The surface covered by the binder, on a YHS domain-containing protein from Actinomycetes, consisted of two short strands, the loops around them and the edge of a helical region. It offered both nonpolar side chains and exposed backbone groups to an antibody Fv made of heavy (HC) and light (LC) variable domains.

Target sequence, possibly a single domain of the protein: MEPSGKPHHGHSHEPAADHTALDPTEVAECPVMRGTMVVKTEAEENGLVREYGGQLYYLCCDSCGALWDASPEEYAG

Starting Fv: VH: QVQLVQSGAEVKKPGASVKVSCKASGYDFAVYNMNWMRQAPGQGLEWMGWIVVYNDRPTYADKFQGRVTFTLDTSISTAYMELSRLRSDDTAVYYCARPLTISSYYLAYWGQGTLVTVSS VL: DVVMTQSPLSLPVTLGQPASISCRSSQSLVDSAGDTQLHWYLQKPGQSPQLLIYLVSNRASGVPDRFSGSGSGTDFTLKISRVEAEDVGVYYCMQKMPMTGTFGQGTKLEIK

This is the structural model for those sequences.
């Protein structure tokens, strides 16, 4: 199954978050694509924030959102 | 400007361990992942694995699983690679590298390399 | 494991002529986000590798436009429209996913 999300980070032309001085409070790790860091404000702007078990999760792409929504328990922990 | 400076060359005997350091500057060390590669003399590049610095979580390539350990000292912006039970075919230049952005996997900034020679 | 196969492994080229390097992966390099995780590096003699092309076709900063990348799925190509002396070195394709990374064997470009 091919992922088919809207542009987010590192879409085929320009990286989404690369050139600013970010600190750890401004980023999170995507729970679906482990190792992929996400700028929290970008995830918020793109509708890529989820709540599960009292915690917020920040996703890197629409395809990751779809995977999360189908099985959040698989990725939350 | 982003800079990765690695520790100096090492000569080791078979069975020993080596620990290579990679000191980062010019960016927030905690938010970018760190990759490790090696290159035996006259040979191609090999990816050894990476560490998600944000949460201190390493991933090791299958070939090195059980012999390599990635660690961090965030207080001095330094990543470490330790390879144990060295063999002569572990003789290589070892590199650290950082991706271009926090969310990318392509490696834009490379250390200068550390030659590790394993000889009996 | 993802296998990356480059051809040719040795590429002698006359100055000013084009060069083409093929890279094939044993499986699709499209990740969950829809990005194709195929990148090219150049290692000039005596130097650390440098990023040349990322995500199939994007030139890294400072890379001249005579370099271009293309491909999809499992088959990828790096082209140099007119080889210059400074292009000498070993070219590597690489796949990198969160849990894996694999370099091709390398293609040594030489001026003949």
């Amino acid at each position: 199954m091919e992922p088919s999300g809207k542009p987010h980070h590192g879409h085929s032309h320009e990286p989404a978050a690369d050139h600013t001085a970010l600190d750890p409070t401004e980023v999170a790790e995507c729970p679906v694509m482990r190792g992929t860091m996400v700028v929290k404000t970008e995830a918020e702007e793109n509708g890529l924030v989820r709540e599960y078990g009292g915690q917020l999760y920040y996703l890197c792409c629409d395809s990751c959102g779809a995977l999360w929504d189908a099985s959040p328990e698989e990725y939350a922990g | 400007q982003v800079q990765l400076v690695q520790s100096g060359a090492e000569v080791k005997k078979p069975g020993a361990s080596v620990k290579v350091s990679c000191k980062a500057s010019g960016y927030d060390f905690a938010v970018y992942n760190m990759n490790w590669m090696r290159q035996a003399p006259g040979q191609g590049l090999e990816w050894m694995g990476w560490i998600v610095v944000y949460n201190d979580r390493p991933t090791y390539a299958d070939k090195f699983q059980g012999r390599v350990t990635f660690t961090l000292d965030t207080s001095i912006s330094t990543a470490y690679m330790e390879l144990s039970r060295l063999r002569s075919d572990d003789t290589a230049v070892y590199y650290c590298a950082r991706p271009l952005t926090i969310s990318s996997y392509y490696l834009a900034y490379w250390g200068q390399g550390t030659l590790v020679t394993v000889s009996s | 494991d993802v296998v990356m196969t480059q051809s040719p492994l040795s590429l002698p080229v006359t100055l000013g002529q084009p060069a083409s390097i093929s890279c094939r992966s044993s499986q699709s390099l499209v990740d969950s986000a829809g990005d194709t995780q195929l990148h090219w590096y150049l290692q000039k003699p005596g130097q650390s590798p440098q990023l040349l092309i990322y995500l199939v076709s994007n030139r890294a900063s400072g890379v001249p436009d005579r370099f271009s990348g293309s491909g999809s799925g499992t088959d990828f190509t790096l082209k140099i429209s007119r080889v210059e002396a400074e292009d000498v070195g070993v070219y590597y394709c690489m796949q990198k996913m969160p849990m894996t990374g694999t370099f091709g064997q390398g293609t040594k470009l030489e001026i003949k």

All structures and effects described here came from computation, and none was measured by experiment. Residues are numbered sequentially along each chain, not by an antibody scheme. Binder residues carry HC or LC, and residues without a prefix belong to the target.

In the starting complex, the HC loops lay across V27, E29, G35 and M37, while CDR-L1 met M33, C61 and S63. Each mutant was built on and compared with the working design, the best variant up to that point.

The first mutant, HC V52→E, altered a CDR-H2 valine that only grazed E29, G35 and M37. For the binder in complex with the target, this was predicted to be an affinity-reducing change, and it was dropped. The mutant could not be placed reliably, so its contacts were unknown. A carboxylate here may have been repelled by E29 or been costly to shield from water.

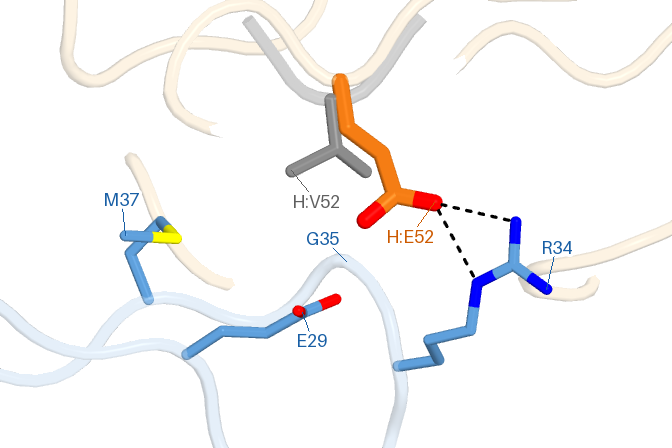
HC V52→E near E29, R34, G35 and M37, with the old side chain in gray, the new one in orange and target residues in blue. Each close-up shows one of several predicted models, with close polar atoms joined by dashes; the discussion ignores those that don't recur across predictions.

LC S32→L replaced a CDR-L1 serine that rested against M33 and hydrogen-bonded through its backbone to S63. According to the structural model, the edit greatly increased binding, and it entered the working design. Leucine kept both interactions and reached L67, while the pose shifted and HC I102 gained contact with V39. The larger side chain probably buried nonpolar surface that serine could not reach, although the shift may also have contributed.

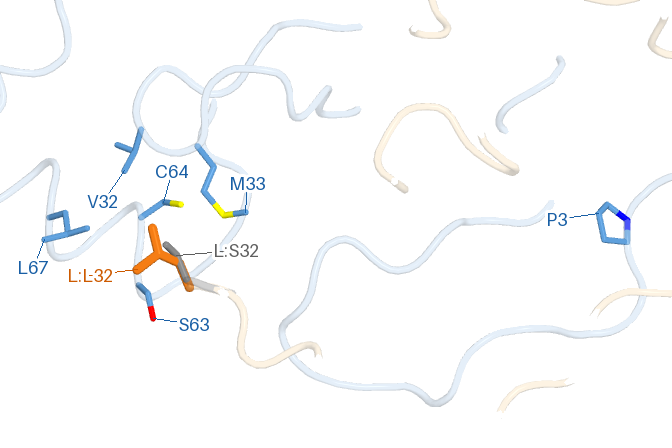
LC S32→L with target residues V32, M33, S63, C64 and L67.

HC I102→L changed a CDR-H3 isoleucine lying against L22, V27, M37 and V39. The predicted affinity of this variant matched that of the working design, so isoleucine stayed. Leucine touched M37, V38 and V39 but not L22 or V27, apparently trading one part of the hydrophobic patch for another.

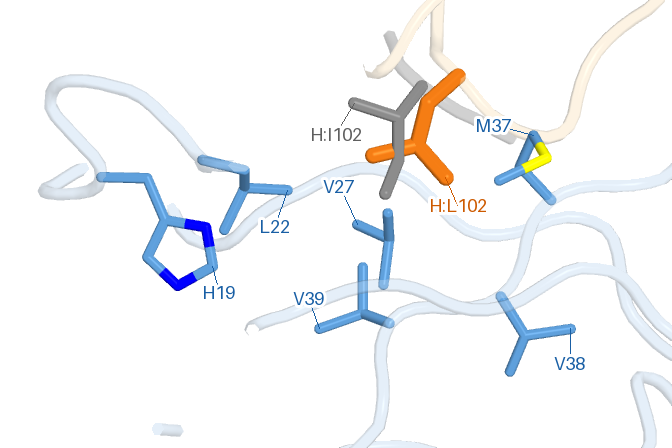
HC I102→L among L22, V27, M37, V38 and V39.

HC Y32→F removed the hydroxyl from a CDR-H1 tyrosine in marginal contact with H19 and T20. The computation flagged an affinity gain, and the edit was carried forward. Phenylalanine settled against both residues. New contacts also formed between HC D28 and P24, HC V31 and L22, and HC T101 and H19, while LC D31 left M33. Without a polar tip to accommodate, the ring may have let CDR-H1 fit the target loop more closely.

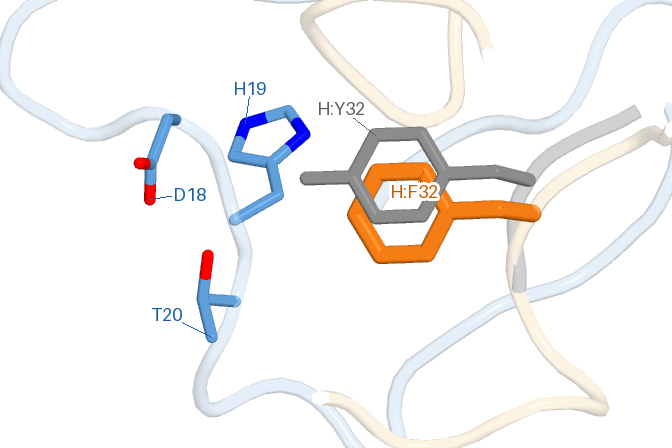
HC Y32→F beside D18, H19 and T20.

HC V31→L lengthened the neighboring valine, which contacted L22, D23, P24 and V27. Following this edit, the modelled complex was far less stable, and valine was retained. Leucine held only L22 and V27. Although LC D31 regained M33, HC Y27 and HC F32 lost T20, and HC D28 lost P24. The longer side chain seemed to push CDR-H1 off its seat.

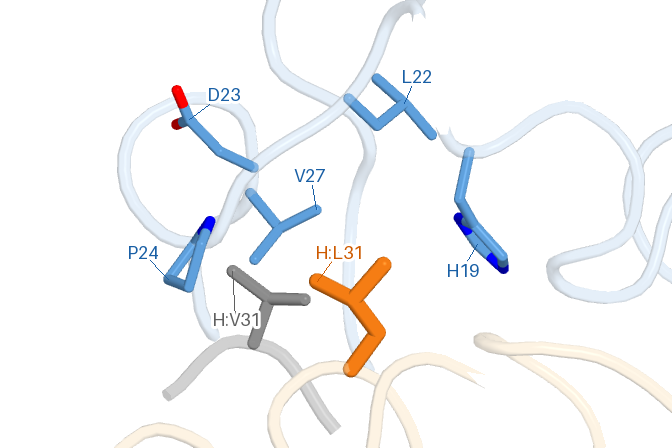
HC V31→L with L22, D23, P24 and V27.

HC S103→Y/LC A33→L enlarged two small residues. The serine hydrogen-bonded to the M37 backbone and, through its own backbone, to H11, while the alanine touched C61. The pair was predicted to be strongly affinity-reducing and was discarded. Tyrosine contacted G10, H11, H19 and M37 and bonded to E42, and leucine met H11, M33 and C61. However, the serine's bonds disappeared, HC I102 lost V27 and V39, and HC F32 lost T20. Added bulk may have disturbed the central packing, but neither edit could be blamed alone.

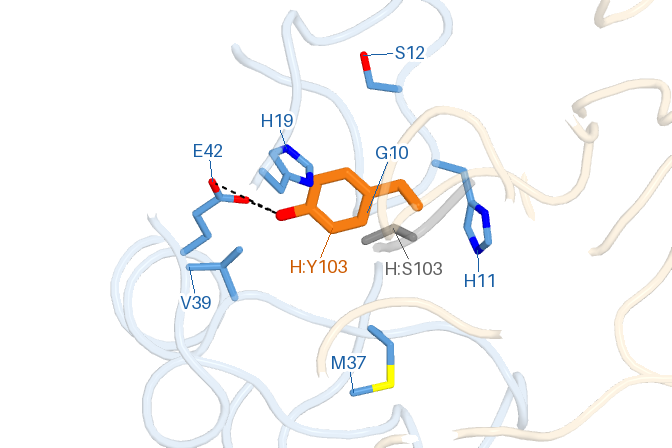
HC S103→Y with G10, H11, H19, M37 and E42.

HC D28→M put a flexible nonpolar side chain in place of a CDR-H1 aspartate that lay against P24. In the structural model, binding was essentially unaffected, and the edit was not kept. Methionine contacted L22 and D23 instead, and HC T101 gained P15. Contacts of HC V31 with L22, HC F32 with T20 and LC Y54 with P15 were lost, so gains and losses plausibly cancelled.

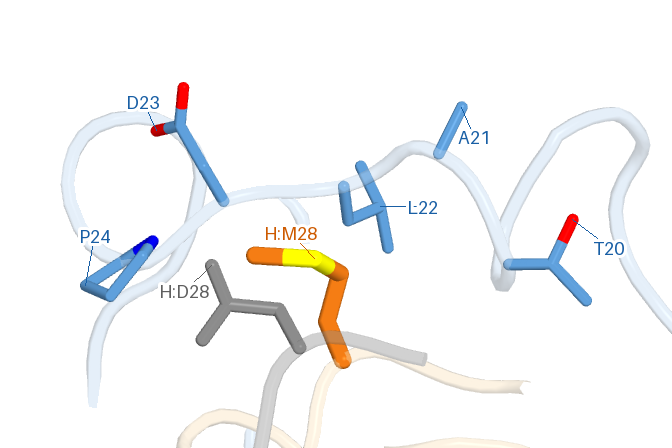
HC D28→M along the target segment from T20 to P24.

LC A33→S added a hydroxyl to the alanine next to C61. Computed affinity was level with that of the working design, which remained unchanged. Serine kept the C61 contact without adding a hydrogen bond to the target, and LC Y54 lost P15. Either small side chain appeared to fit.

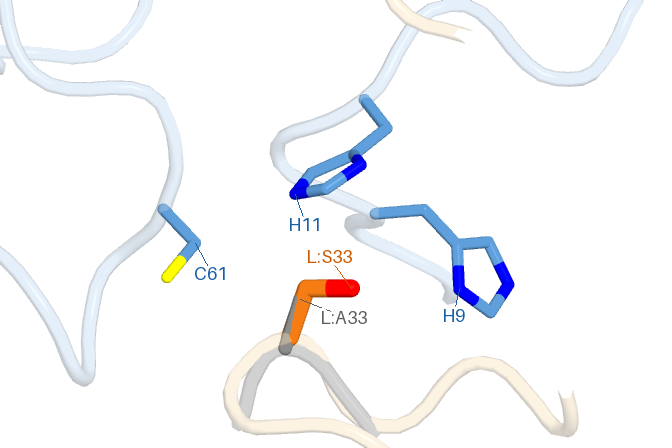
LC A33→S near H9, H11 and C61.

LC Y54→L replaced a framework tyrosine that leaned on P15. The prediction marked it as probably inconsequential for affinity, and tyrosine stayed. Leucine touched H13 instead, and HC F32 lost T20. The result suggested that an aromatic ring against P15 was dispensable.

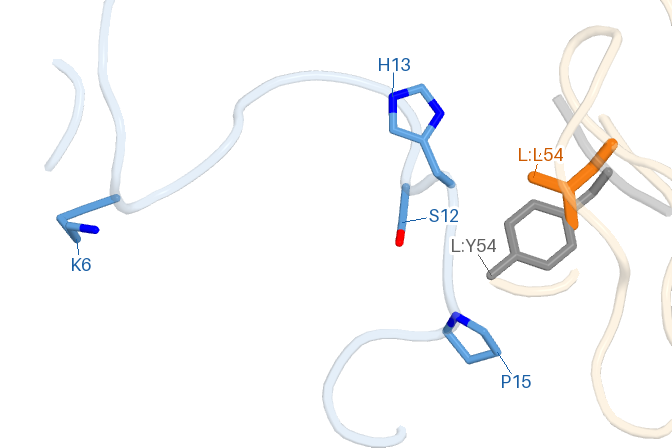
LC Y54→L with K6, S12, H13 and P15.

HC V31→P/HC I102→L altered the valine contacting L22, D23, P24 and V27 together with the central isoleucine. By then, the latter touched H19, L22, V27 and M37 through V39, and its backbone bonded to H19. After these edits the complex was predicted to be less stable, and neither was adopted. Proline kept only L22 and V27, and leucine only M37 through V39. HC D28 moved from P24 to L22, HC F32 lost T20, and HC T101 lost H19. The earlier tolerance of HC I102→L cast suspicion on the rigid proline, although that comparison had used a different working design.

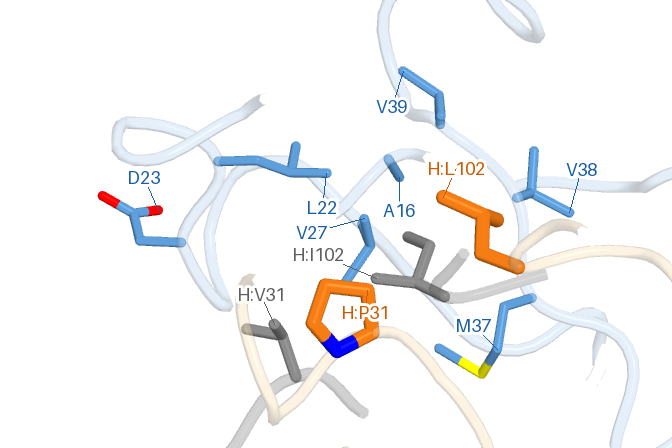
HC V31→P/HC I102→L with L22, D23, V27, M37, V38 and V39.

LC Y54→F took the hydroxyl off the framework tyrosine at P15. In the modelled complex this was an affinity-neutral change, and it was not carried forward. Phenylalanine preserved the P15 contact and no other contact changed, implying that the hydroxyl contributed little.

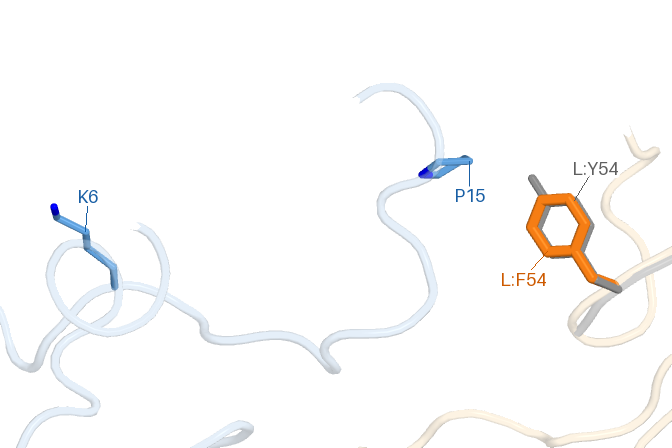
LC Y54→F beside K6 and P15.

HC I102→V shortened the isoleucine spanning H19, L22, V27 and M37 through V39. According to the model, binding was about the same, and isoleucine was kept. Valine gave up V38 and V39 but preserved the rest, including the backbone bond to H19. Elsewhere, HC L100 contacted D18 and HC Y109 hydrogen-bonded to it, perhaps offsetting the smaller hydrophobic footprint.

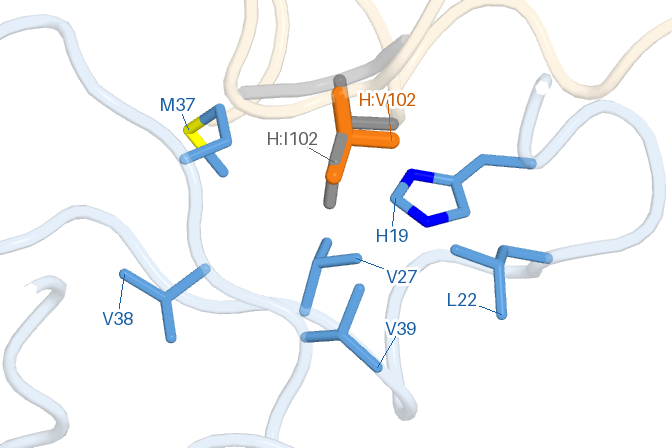
HC I102→V among H19, L22, V27, M37, V38 and V39.

HC D28→T/LC Y54→H replaced the aspartate at P24 and the tyrosine at P15. Predicted affinity increased relative to the working design, and both edits were adopted. Threonine lay against L22 and P24, hydrogen-bonded to the backbones of T20 and L22, and formed a backbone-to-backbone bond with T20. Histidine made no persistent target contact, and HC V31 lost L22 and D23. The threonine's bonds offered the likelier explanation, since a hydroxyl can both donate and accept, but neither edit was tested alone.

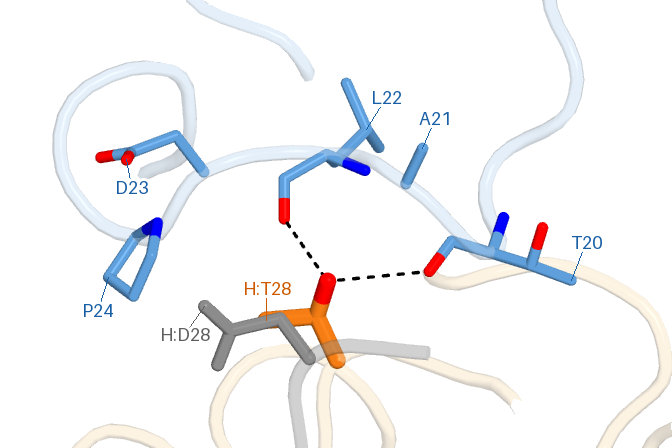
HC D28→T with T20, A21, L22, D23 and P24.

HC T28→D/HC V31→L changed that threonine, bonded to T20 and L22, and the valine now resting on P24 and V27. The computation flagged a large affinity loss, and the pair was rejected. In a shifted pose, aspartate only brushed L22, while leucine contacted H19, L22 and V27. HC Y27 and HC F32 lost T20, and HC T101 lost H19. This echoed the earlier result for HC V31→L, and removing the threonine's bonds may have added to the cost.

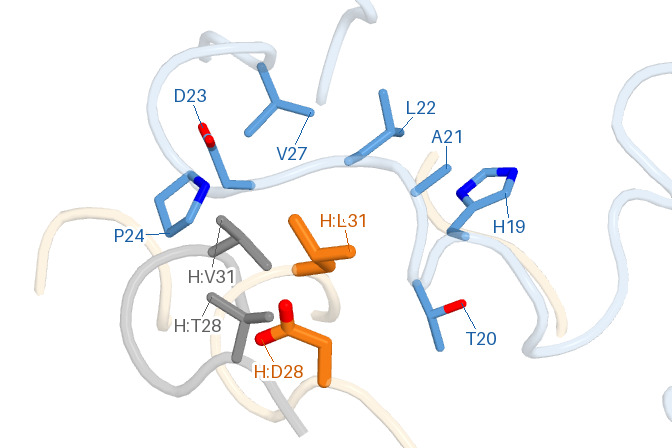
HC T28→D/HC V31→L with H19, T20, L22, P24 and V27.

HC N33→Y/LC D35→H replaced a CDR-H1 asparagine bonded to the G35 backbone and a CDR-L1 aspartate with no consistent target contact. Following these edits, the computed complex was much less stable, and both were set aside. Tyrosine contacted G35 and M37 and bonded to their backbones, histidine remained unengaged, and HC S103 lost its bond to the M37 backbone. The ring may have displaced the serine from its partner, though an effect of removing the LC charge could not be excluded.

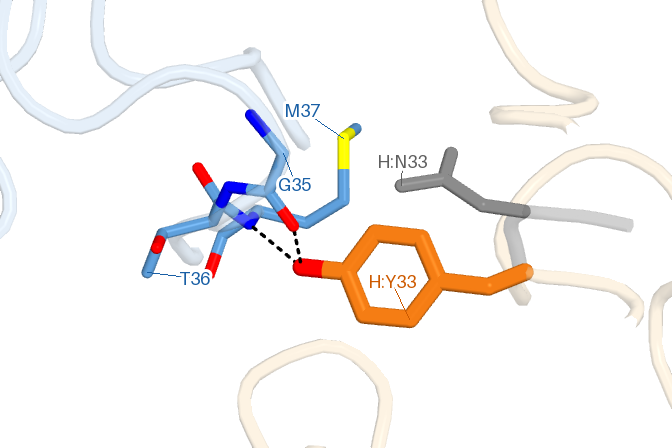
HC N33→Y beside G35, T36 and M37.

HC L100→R introduced a positive charge at a CDR-H3 leucine that had no lasting contact with the target. The variant was predicted to be affinity-neutral and was not retained. Arginine merely skimmed P15 and A16 and formed no salt bridge, consistent with a position at the margin of the interface.

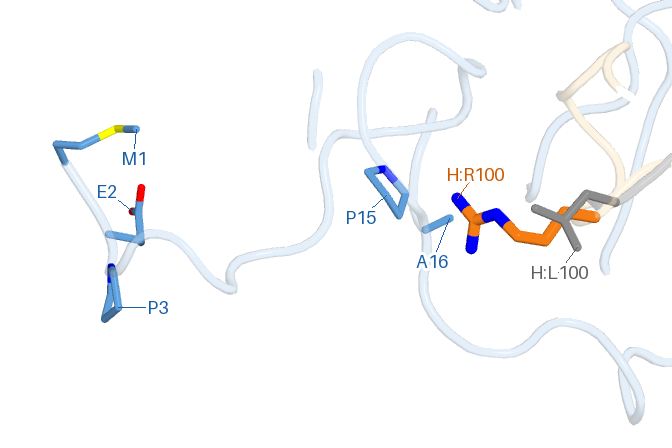
HC L100→R with M1, E2, P3, P15 and A16.

LC L32→M exchanged the leucine that contacted M33, S63 and L67 and bonded through its backbone to S63. The structural model showed binding essentially unchanged, so leucine stayed. Methionine kept the backbone bond and lay against M33, C64 and L67, suggesting that either nonpolar side chain could cover this patch.

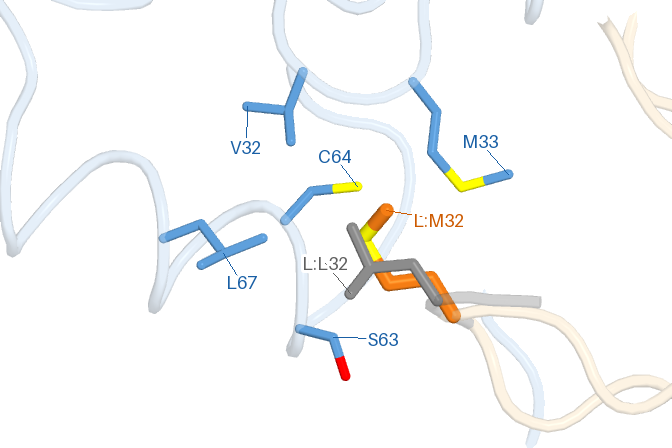
LC L32→M with V32, M33, S63, C64 and L67.

The best design overall carried HC D28→T/HC Y32→F/LC S32→L/LC Y54→H. It was predicted to bind far better than the starting Fv, and its interface was modelled with confidence.

Final Fv: VH: QVQLVQSGAEVKKPGASVKVSCKASGYTFAVFNMNWMRQAPGQGLEWMGWIVVYNDRPTYADKFQGRVTFTLDTSISTAYMELSRLRSDDTAVYYCARPLTISSYYLAYWGQGTLVTVSS VL: DVVMTQSPLSLPVTLGQPASISCRSSQSLVDLAGDTQLHWYLQKPGQSPQLLIHLVSNRASGVPDRFSGSGSGTDFTLKISRVEAEDVGVYYCMQKMPMTGTFGQGTKLEIK

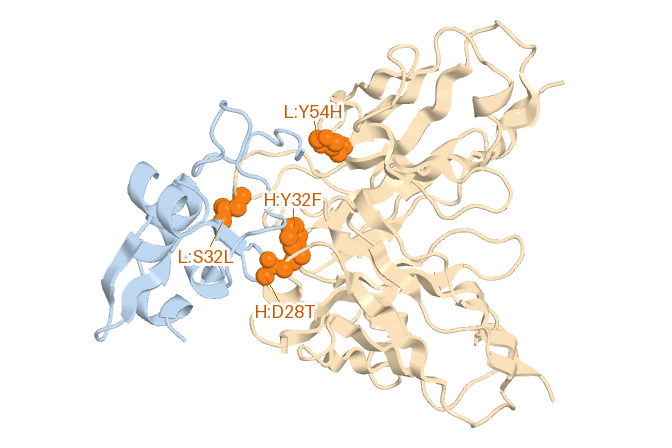
The final complex, with the target in pale blue, the binder in pale orange and side chains that differ from the start as orange spheres.

Taken together, the predictions favored a binder that covered the target's nonpolar patches and hydrogen-bonded to its exposed backbone. The patch at M33 and L67 suited leucine or methionine at LC 32, and the central surface around V27 and M37 accepted isoleucine, valine or, in an earlier working design, leucine at HC 102. Along H19 to P24, the preferred combination was phenylalanine at HC 32, a compact valine at HC 31 and, probably, a hydrogen-bonding threonine at HC 28. The small polar residues HC N33 and HC S103 engaged the backbones of G35 and M37. HC Y54 at V27, HC N55 and HC R57 at E29, and HC Y105 at T36 also formed part of the interface, but were never varied.

The predictions disfavored glutamate at HC 52 near E29 and leucine at HC 31. On the weaker evidence of paired edits, they also argued against proline at HC 31, tyrosine at HC 33 or HC 103, and leucine at LC 33. LC 54 and HC 100 tolerated the substitutions tried, whereas extra contacts from bulky residues brought no predicted benefit where existing packing and backbone bonds were lost.